Refining a nanobody against an archaeal Fe-S cluster assembly protein

The target is a SUF system NifU family Fe-S cluster assembly protein from Archaea.

Target sequence: MNQETHPSLVNPLILKNQIGEDLSETEEIYKENIIDHYKHPHNKGEIEHTTSHRELNTSCGDELTIYLNINNNIIENISFTGHGCAISQASVSMLTDKLKGMSVEQAQQISQEDILNLLGIPISYVRMKCALLSLKTVQGALC

Starting nanobody, numbered sequentially rather than by an antibody scheme: DVQLVESGGGLVQPGGSLRLSCAASESIFGPFVMAWYRQGPGEQRELVAVILSPRLFRYADSVKGRFTISRDNAKNMVYLLMSNLRPEDTAVYYCNRLGGEPWGQGTQVTVSS

A model of the two together, with the target as the first chain:
Amino acid sequence: MNQETHPSLVNPLILKNQIGEDLSETEEIYKENIIDHYKHPHNKGEIEHTTSHRELNTSCGDELTIYLNINNNIIENISFTGHGCAISQASVSMLTDKLKGMSVEQAQQISQEDILNLLGIPISYVRMKCALLSLKTVQGALC
Amino acid sequence: DVQLVESGGGLVQPGGSLRLSCAASESIFGPFVMAWYRQGPGEQRELVAVILSPRLFRYADSVKGRFTISRDNAKNMVYLLMSNLRPEDTAVYYCNRLGGEPWGQGTQVTVSS
Repeated sequence: MNQETHPSLVNPLILKNQIGEDLSETEEIYKENIIDHYKHPHNKGEIEHTTSHRELNTSCGDELTIYLNINNNIIENISFTGHGCAISQASVSMLTDKLKGMSVEQAQQISQEDILNLLGIPISYVRMKCALLSLKTVQGALC
Repeated sequence: DVQLVESGGGLVQPGGSLRLSCAASESIFGPFVMAWYRQGPGEQRELVAVILSPRLFRYADSVKGRFTISRDNAKNMVYLLMSNLRPEDTAVYYCNRLGGEPWGQGTQVTVSS
């Protein structure tokens, strides 16, 4: 599958990859997965919930709210609302899939590395707050 | 850690079919890109098929049109339907998340007349 570049306010005139680095075949497939989760998010929308929590990434304006329906220490349902870049939106779409059905105790043990493994591509230091906004928001909701 | 158990391998004649199954010890397949790999004698493990979503698949050129990957997240299962098997498909087949470790034991597929 060929990688297409899309011009933006940054100057990427010759670049074939919006991330700015050549990706391995595995990483190219994970990039496709990120785009799919961005365009077709899982678990997006408000649900009936026992708790919710909102986080804002003030650096770029990304915003997430997580809604949890917890019963007997199990996350029976989870959803999100908000907006942001493809990385933050895909991250929360994937994380909500991972958390559905999980105990609160297990969910509290999810690490930054787990989020990066879901994304499957290298995340630059500049993009790290975008990638981890999902985790920060879930952690806030589980307090 | 998650344990992966591959099954469904065996000895088949050229042109035959097999359905491989992959079960995980935990319900983890939903958020991950899942893949089948194979390793022939003296060879490195190679990617065979990838499933990203119900509508997005990728296959190695050597198996296109003959192999079908699918998943059932409710059953926590991933499958590889292999048709029109050839001797060069002989390998140990493994499932995993794309780029993941550790590996299961795999399931041996032997295509021989």

Every structure and every change in binding described here is a computed prediction, not a measurement.

Q: Does V to P at position 33 improve predicted binding, or is it a liability?

A: It improves predicted binding. In this CDR1 position, proline rests against the target's Y30 and N33, just as valine does. The pose shifts, bringing the binder's P31 against target D97 and taking its R55 away from target D36 and H40. Proline's compact ring may steady the loop while fitting a tight space. This variant becomes the parent sequence, on which the next step builds.

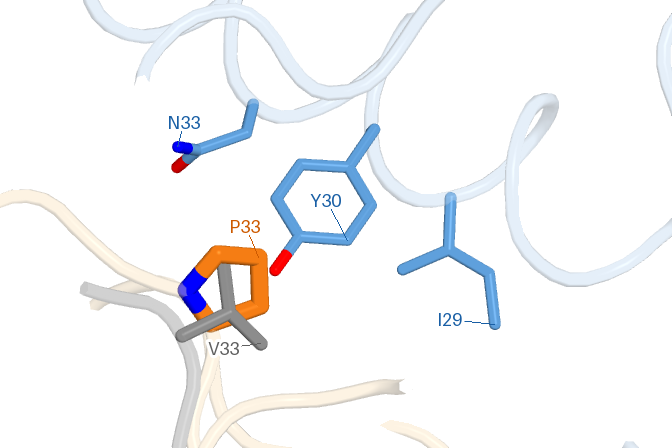
V to P at position 33 beside target I29, Y30 and N33, with the old side chain gray, the new one orange and target residues blue. Here and below, any dashes link polar atoms that lie close in one sampled model; some don't hold up in repeat predictions, and the text doesn't count them.

Q: If the variant with P to I at position 33 were built, would it bind better than the parent sequence?

A: Probably not; it is predicted to fall short. Isoleucine still meets target Y30 and N33, but the pose moves. The binder's P31 leaves target M94 and D97, while its R55 returns to D36 and H40. A branched side chain much like valine seems to undo the arrangement that proline allows, so P33 stays.

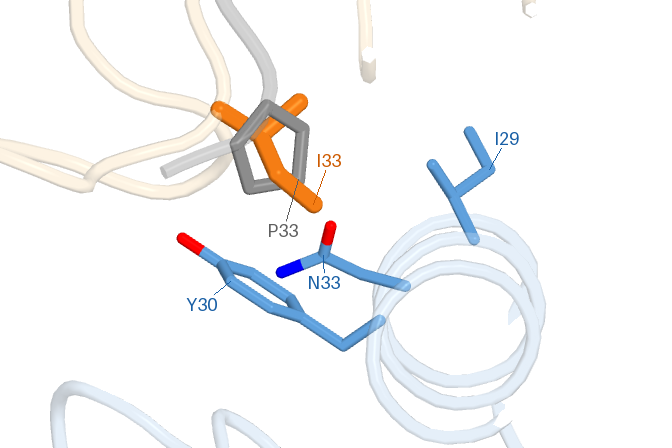
P to I at position 33, with target I29, Y30 and N33.

Q: How does predicted affinity change with F to Y at position 32?

A: It holds steady. This CDR1 phenylalanine touches target Y30, N117 and L118, whereas tyrosine keeps only L118, and the binder's R55 picks up target H40. The added hydroxyl brings no evident benefit, and F32 stays.

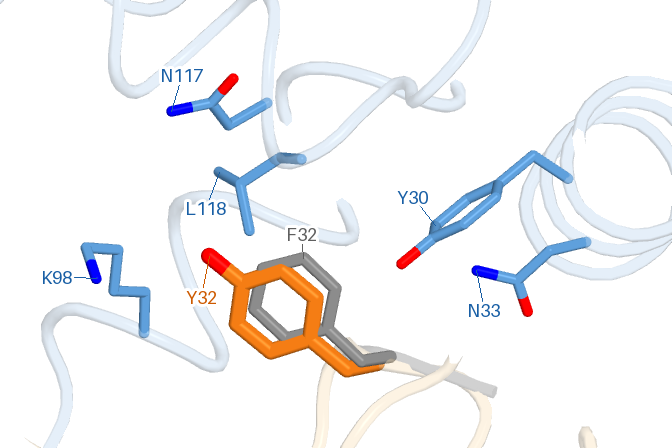
F to Y at position 32, with target residues including Y30, N117 and L118.

Q: Is G to D at position 99 expected to help binding, or is it a liability?

A: It is a predicted liability. This CDR3 glycine only grazes target T26, while aspartate sits against it and forms a hydrogen bond. The binder's R55 also regains target D36 and H40, though its P31 loses D97. The new bond may not repay the cost of stripping water from a charge or giving up glycine's backbone freedom.

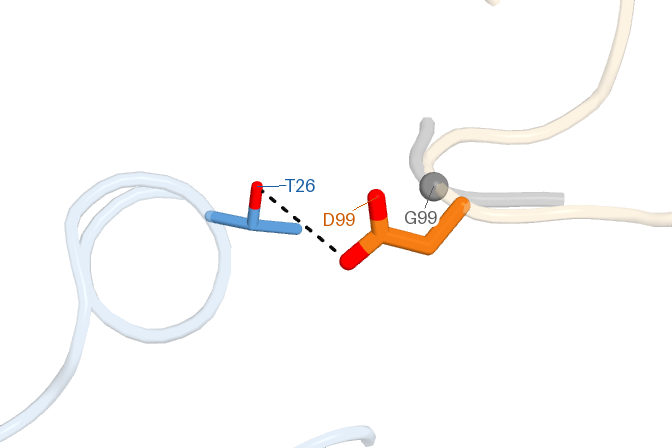
G to D at position 99, with target T26.

Q: Would a variant with V to A at position 50 beat the parent sequence at binding the target?

A: Probably not; they are predicted to be even. The CDR2 valine touches target I29, while the shorter alanine has no lasting contact. The pose shifts, and the binder's P31 loses target M94. Valine's contact appears dispensable here, but with nothing gained, V50 stays.

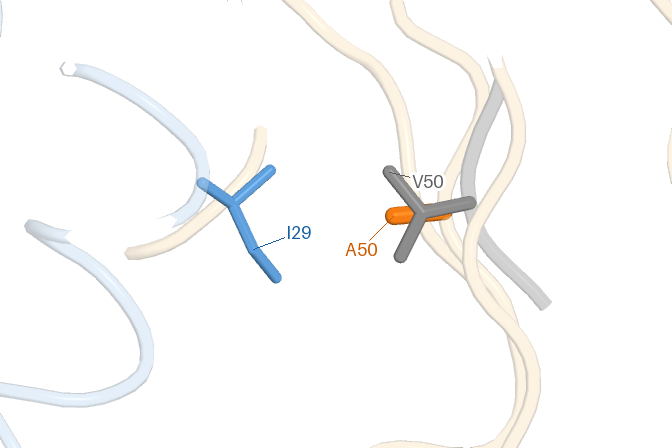
V to A at position 50, with target I29.

Q: What happens to predicted affinity with S to K at position 53?

A: It falls. The CDR2 serine just brushes target D36, and lysine lies against it in a salt bridge. However, the pose shifts, separating the binder's P31 from target D97 and its L52 from target I29. An attractive charge pair may be a poor trade when making room for it disturbs the surrounding fit.

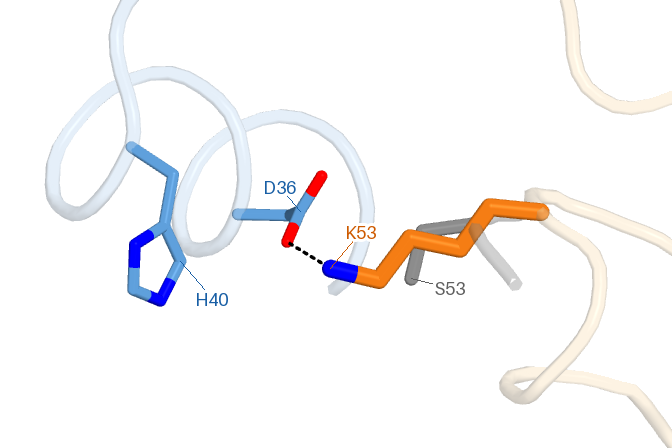
S to K at position 53, with target D36 and H40.

Q: Does P to R at position 31 help or hurt predicted binding?

A: Neither; it is neutral. This CDR1 proline contacts target M94, D97 and L118, and its backbone hydrogen bonds to target N33. In a shifted pose, arginine instead lies against target K98, putting positive charges close together. The binder's R55 regains its salt bridge to target D36, which may offset the repulsion. The parent sequence is unchanged.

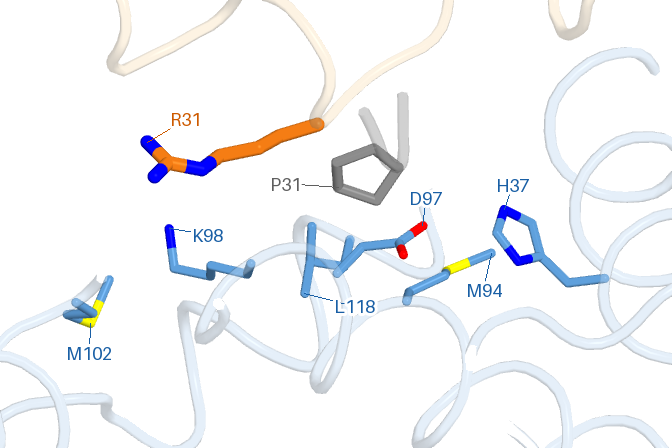
P to R at position 31, with target residues including M94, D97, K98 and L118.

Q: Suppose we build P to L at position 33. Would it outdo the parent sequence?

A: Probably not; its modelled binding is weaker. Leucine keeps target Y30 and N33 and adds I29, and the shifted pose returns the binder's R55 to target D36 and H40. Those gains do not explain the decline. Since valine, isoleucine and leucine all trail proline, backbone shape may matter more here than hydrophobic bulk.

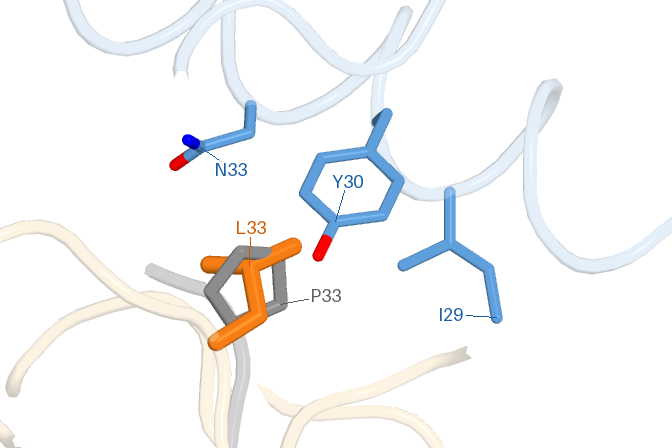
P to L at position 33, with target I29, Y30 and N33.

Q: What does G to L at position 99 do to predicted affinity?

A: Predicted affinity drops. Where glycine skims target T26, leucine reaches Y30 and N117, and the pose moves. The binder's P33 gains target I29, and the backbone hydrogen bond to target Y30 passes from the binder's L98 to its R97. With both a charged and a hydrophobic replacement faring worse, glycine's small size or flexibility seems valuable.

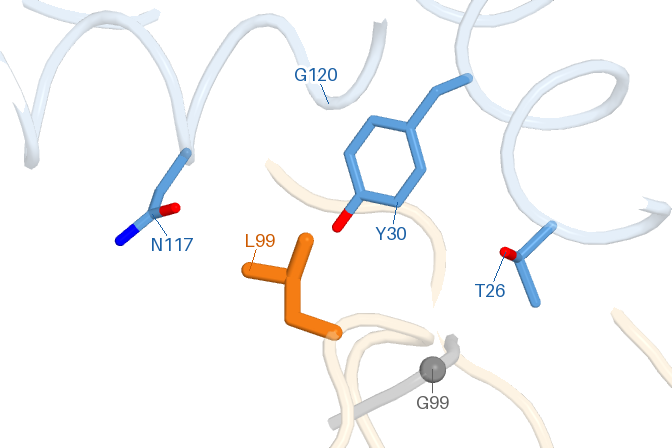
G to L at position 99, with target T26, Y30, N117 and G120.

Q: Is L to H at position 98 an asset or a liability for predicted binding?

A: It is a severe liability. This CDR3 leucine nestles against target T26, I29 and Y30, with a backbone hydrogen bond to Y30. The histidine variant cannot be placed reliably on the target, so its contacts are unknown. A polar, flat ring plausibly suits this largely hydrophobic patch poorly.

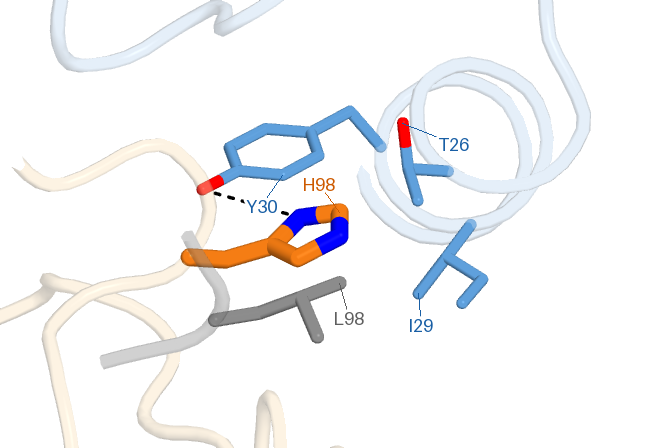
L to H at position 98, with target T26, I29 and Y30.

Q: If built, would the variant with P to V at position 31 bind better than the parent sequence?

A: Most likely yes, according to the prediction. Valine gives up proline's contacts with target M94, D97 and L118 and the hydrogen bond to N33, and settles against target K98. It may suit the hydrocarbon stem of that lysine without the repulsion that arginine brings, though the contacts alone do not explain the gain. V31 joins P33 in the parent sequence.

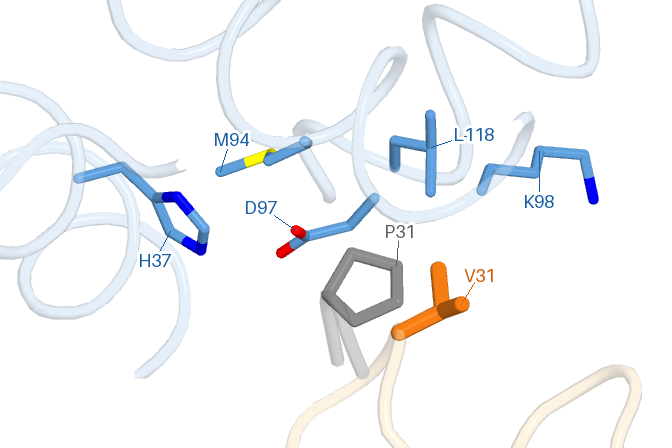
P to V at position 31, with target residues including M94, D97, K98 and L118.

Q: How does predicted affinity respond to S to T at position 53?

A: It falls. Threonine, like serine, makes only glancing contact with target D36, and the binder's R55 gains a salt bridge to that residue. The contacts offer no clear cause. Taken with the lysine step, this suggests that the position tolerates extra bulk poorly.

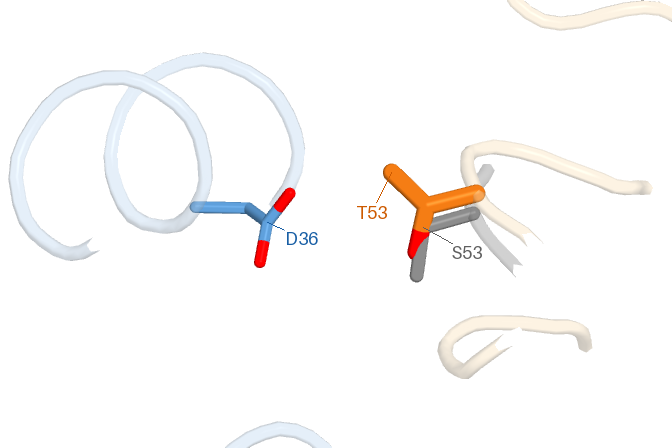
S to T at position 53, with target D36.

Q: Does R to V at position 55 improve predicted binding, or weaken it?

A: Neither; the mutation is neutral. In the current parent sequence, this CDR2 arginine only skims target T5, and valine finds no stable partner. There appears to be little to lose or gain, and R55 stays.

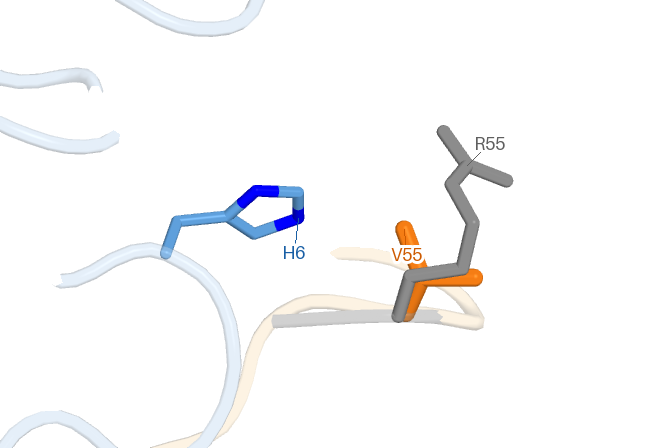
R to V at position 55, with target H6.

Q: Would a variant with F to V at position 29 outperform the parent sequence?

A: Most likely, yes; it is predicted to bind better. Neither residue at this CDR1 position keeps in contact with the target, so direct contacts cannot explain the result. The smaller side chain may help the loop settle into a favorable shape. V29 is carried forward with V31 and P33.

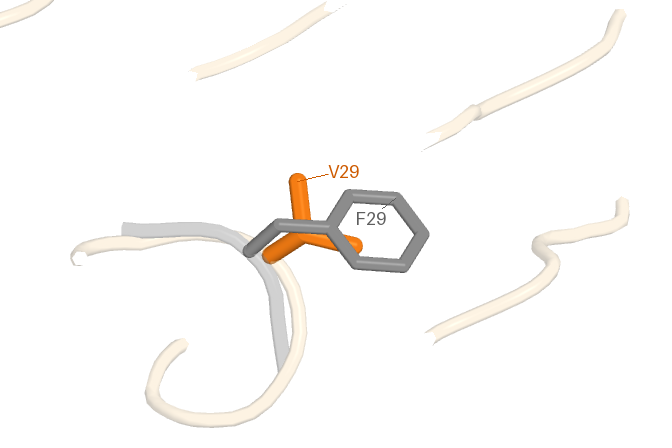
F to V at position 29, with no target residue close enough to be drawn.

Q: What change in predicted affinity follows R to W at position 55?

A: Essentially none. In this parent sequence, arginine forms a salt bridge with target D36 and leans on H40, while tryptophan holds no consistent contact. That bridge comes and goes across the steps without tracking the outcome, so it probably contributes little. R55 is retained.

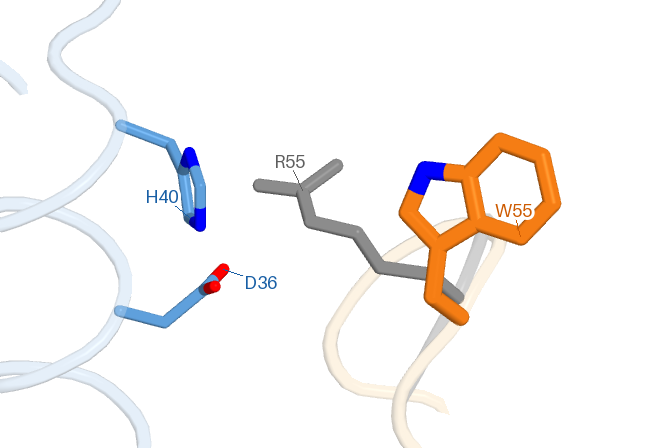
R to W at position 55, with target D36 and H40.

Q: Does L to F at position 98 strengthen predicted binding, or is it a liability?

A: It is a large predicted liability. Phenylalanine keeps leucine's contacts with target T26, I29 and Y30, including the backbone hydrogen bond, although the binder's V50 loses target I29. That loss is unlikely to explain much, since alanine at position 50 is tolerated. With histidine also faring badly, the likelier reading is that this patch fits leucine's shape better than a rigid ring.

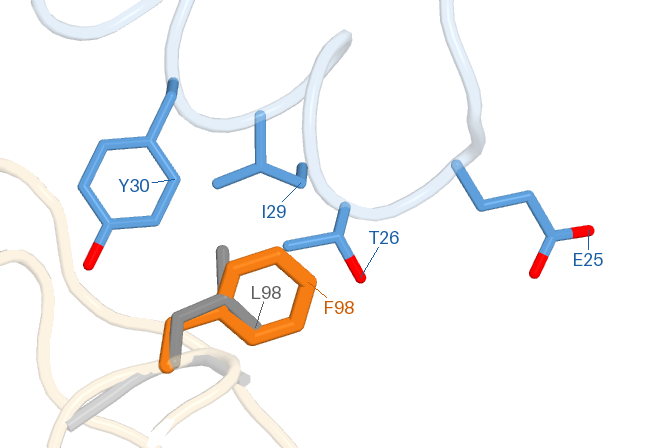
L to F at position 98, with the old binder laid onto the new pose beside target E25, T26, I29 and Y30.

The best design overall combines F to V at position 29, P to V at position 31 and V to P at position 33. It is predicted to bind far better than the starting nanobody, and its interface is modelled with confidence.

Final sequence: DVQLVESGGGLVQPGGSLRLSCAASESIVGVFPMAWYRQGPGEQRELVAVILSPRLFRYADSVKGRFTISRDNAKNMVYLLMSNLRPEDTAVYYCNRLGGEPWGQGTQVTVSS

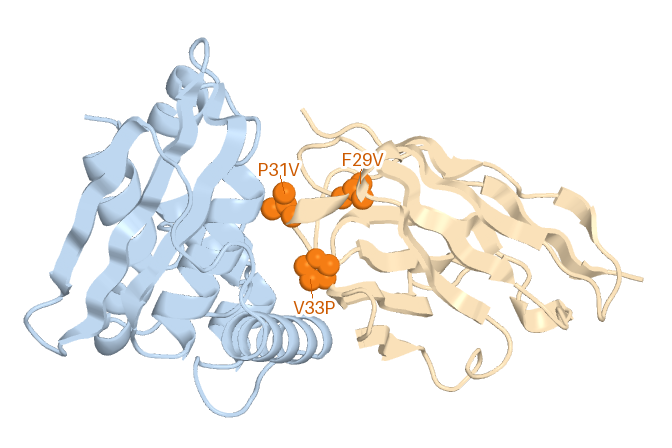
The whole final complex, with the target pale blue, the binder pale orange and the side chains that differ from the start as orange spheres.

The predictions favor a binder that fits closely against the target's helical T26, I29, Y30 and N33. The binder's L98 appears central, with its aliphatic side chain and backbone hydrogen bond to target Y30, supported by proline at 33. In the modelled complex, the binder's V50 and L52 also cover target I29, its F32 meets L118, its L56 meets D36, its framework L47 meets E25, and its R58 forms a salt bridge with E32. Of these, positions 47, 52, 56 and 58 remain untested.

Around that core, the predictions favor valine at binder position 31 beside target K98, valine at 29 within CDR1, and small residues at 53 and 99, namely serine and glycine. Position 55 tolerates very different side chains. They disfavor aromatic rings at 98, branched aliphatic residues at 33, and added bulk at 53 or 99, even when it brings a new salt bridge or hydrogen bond.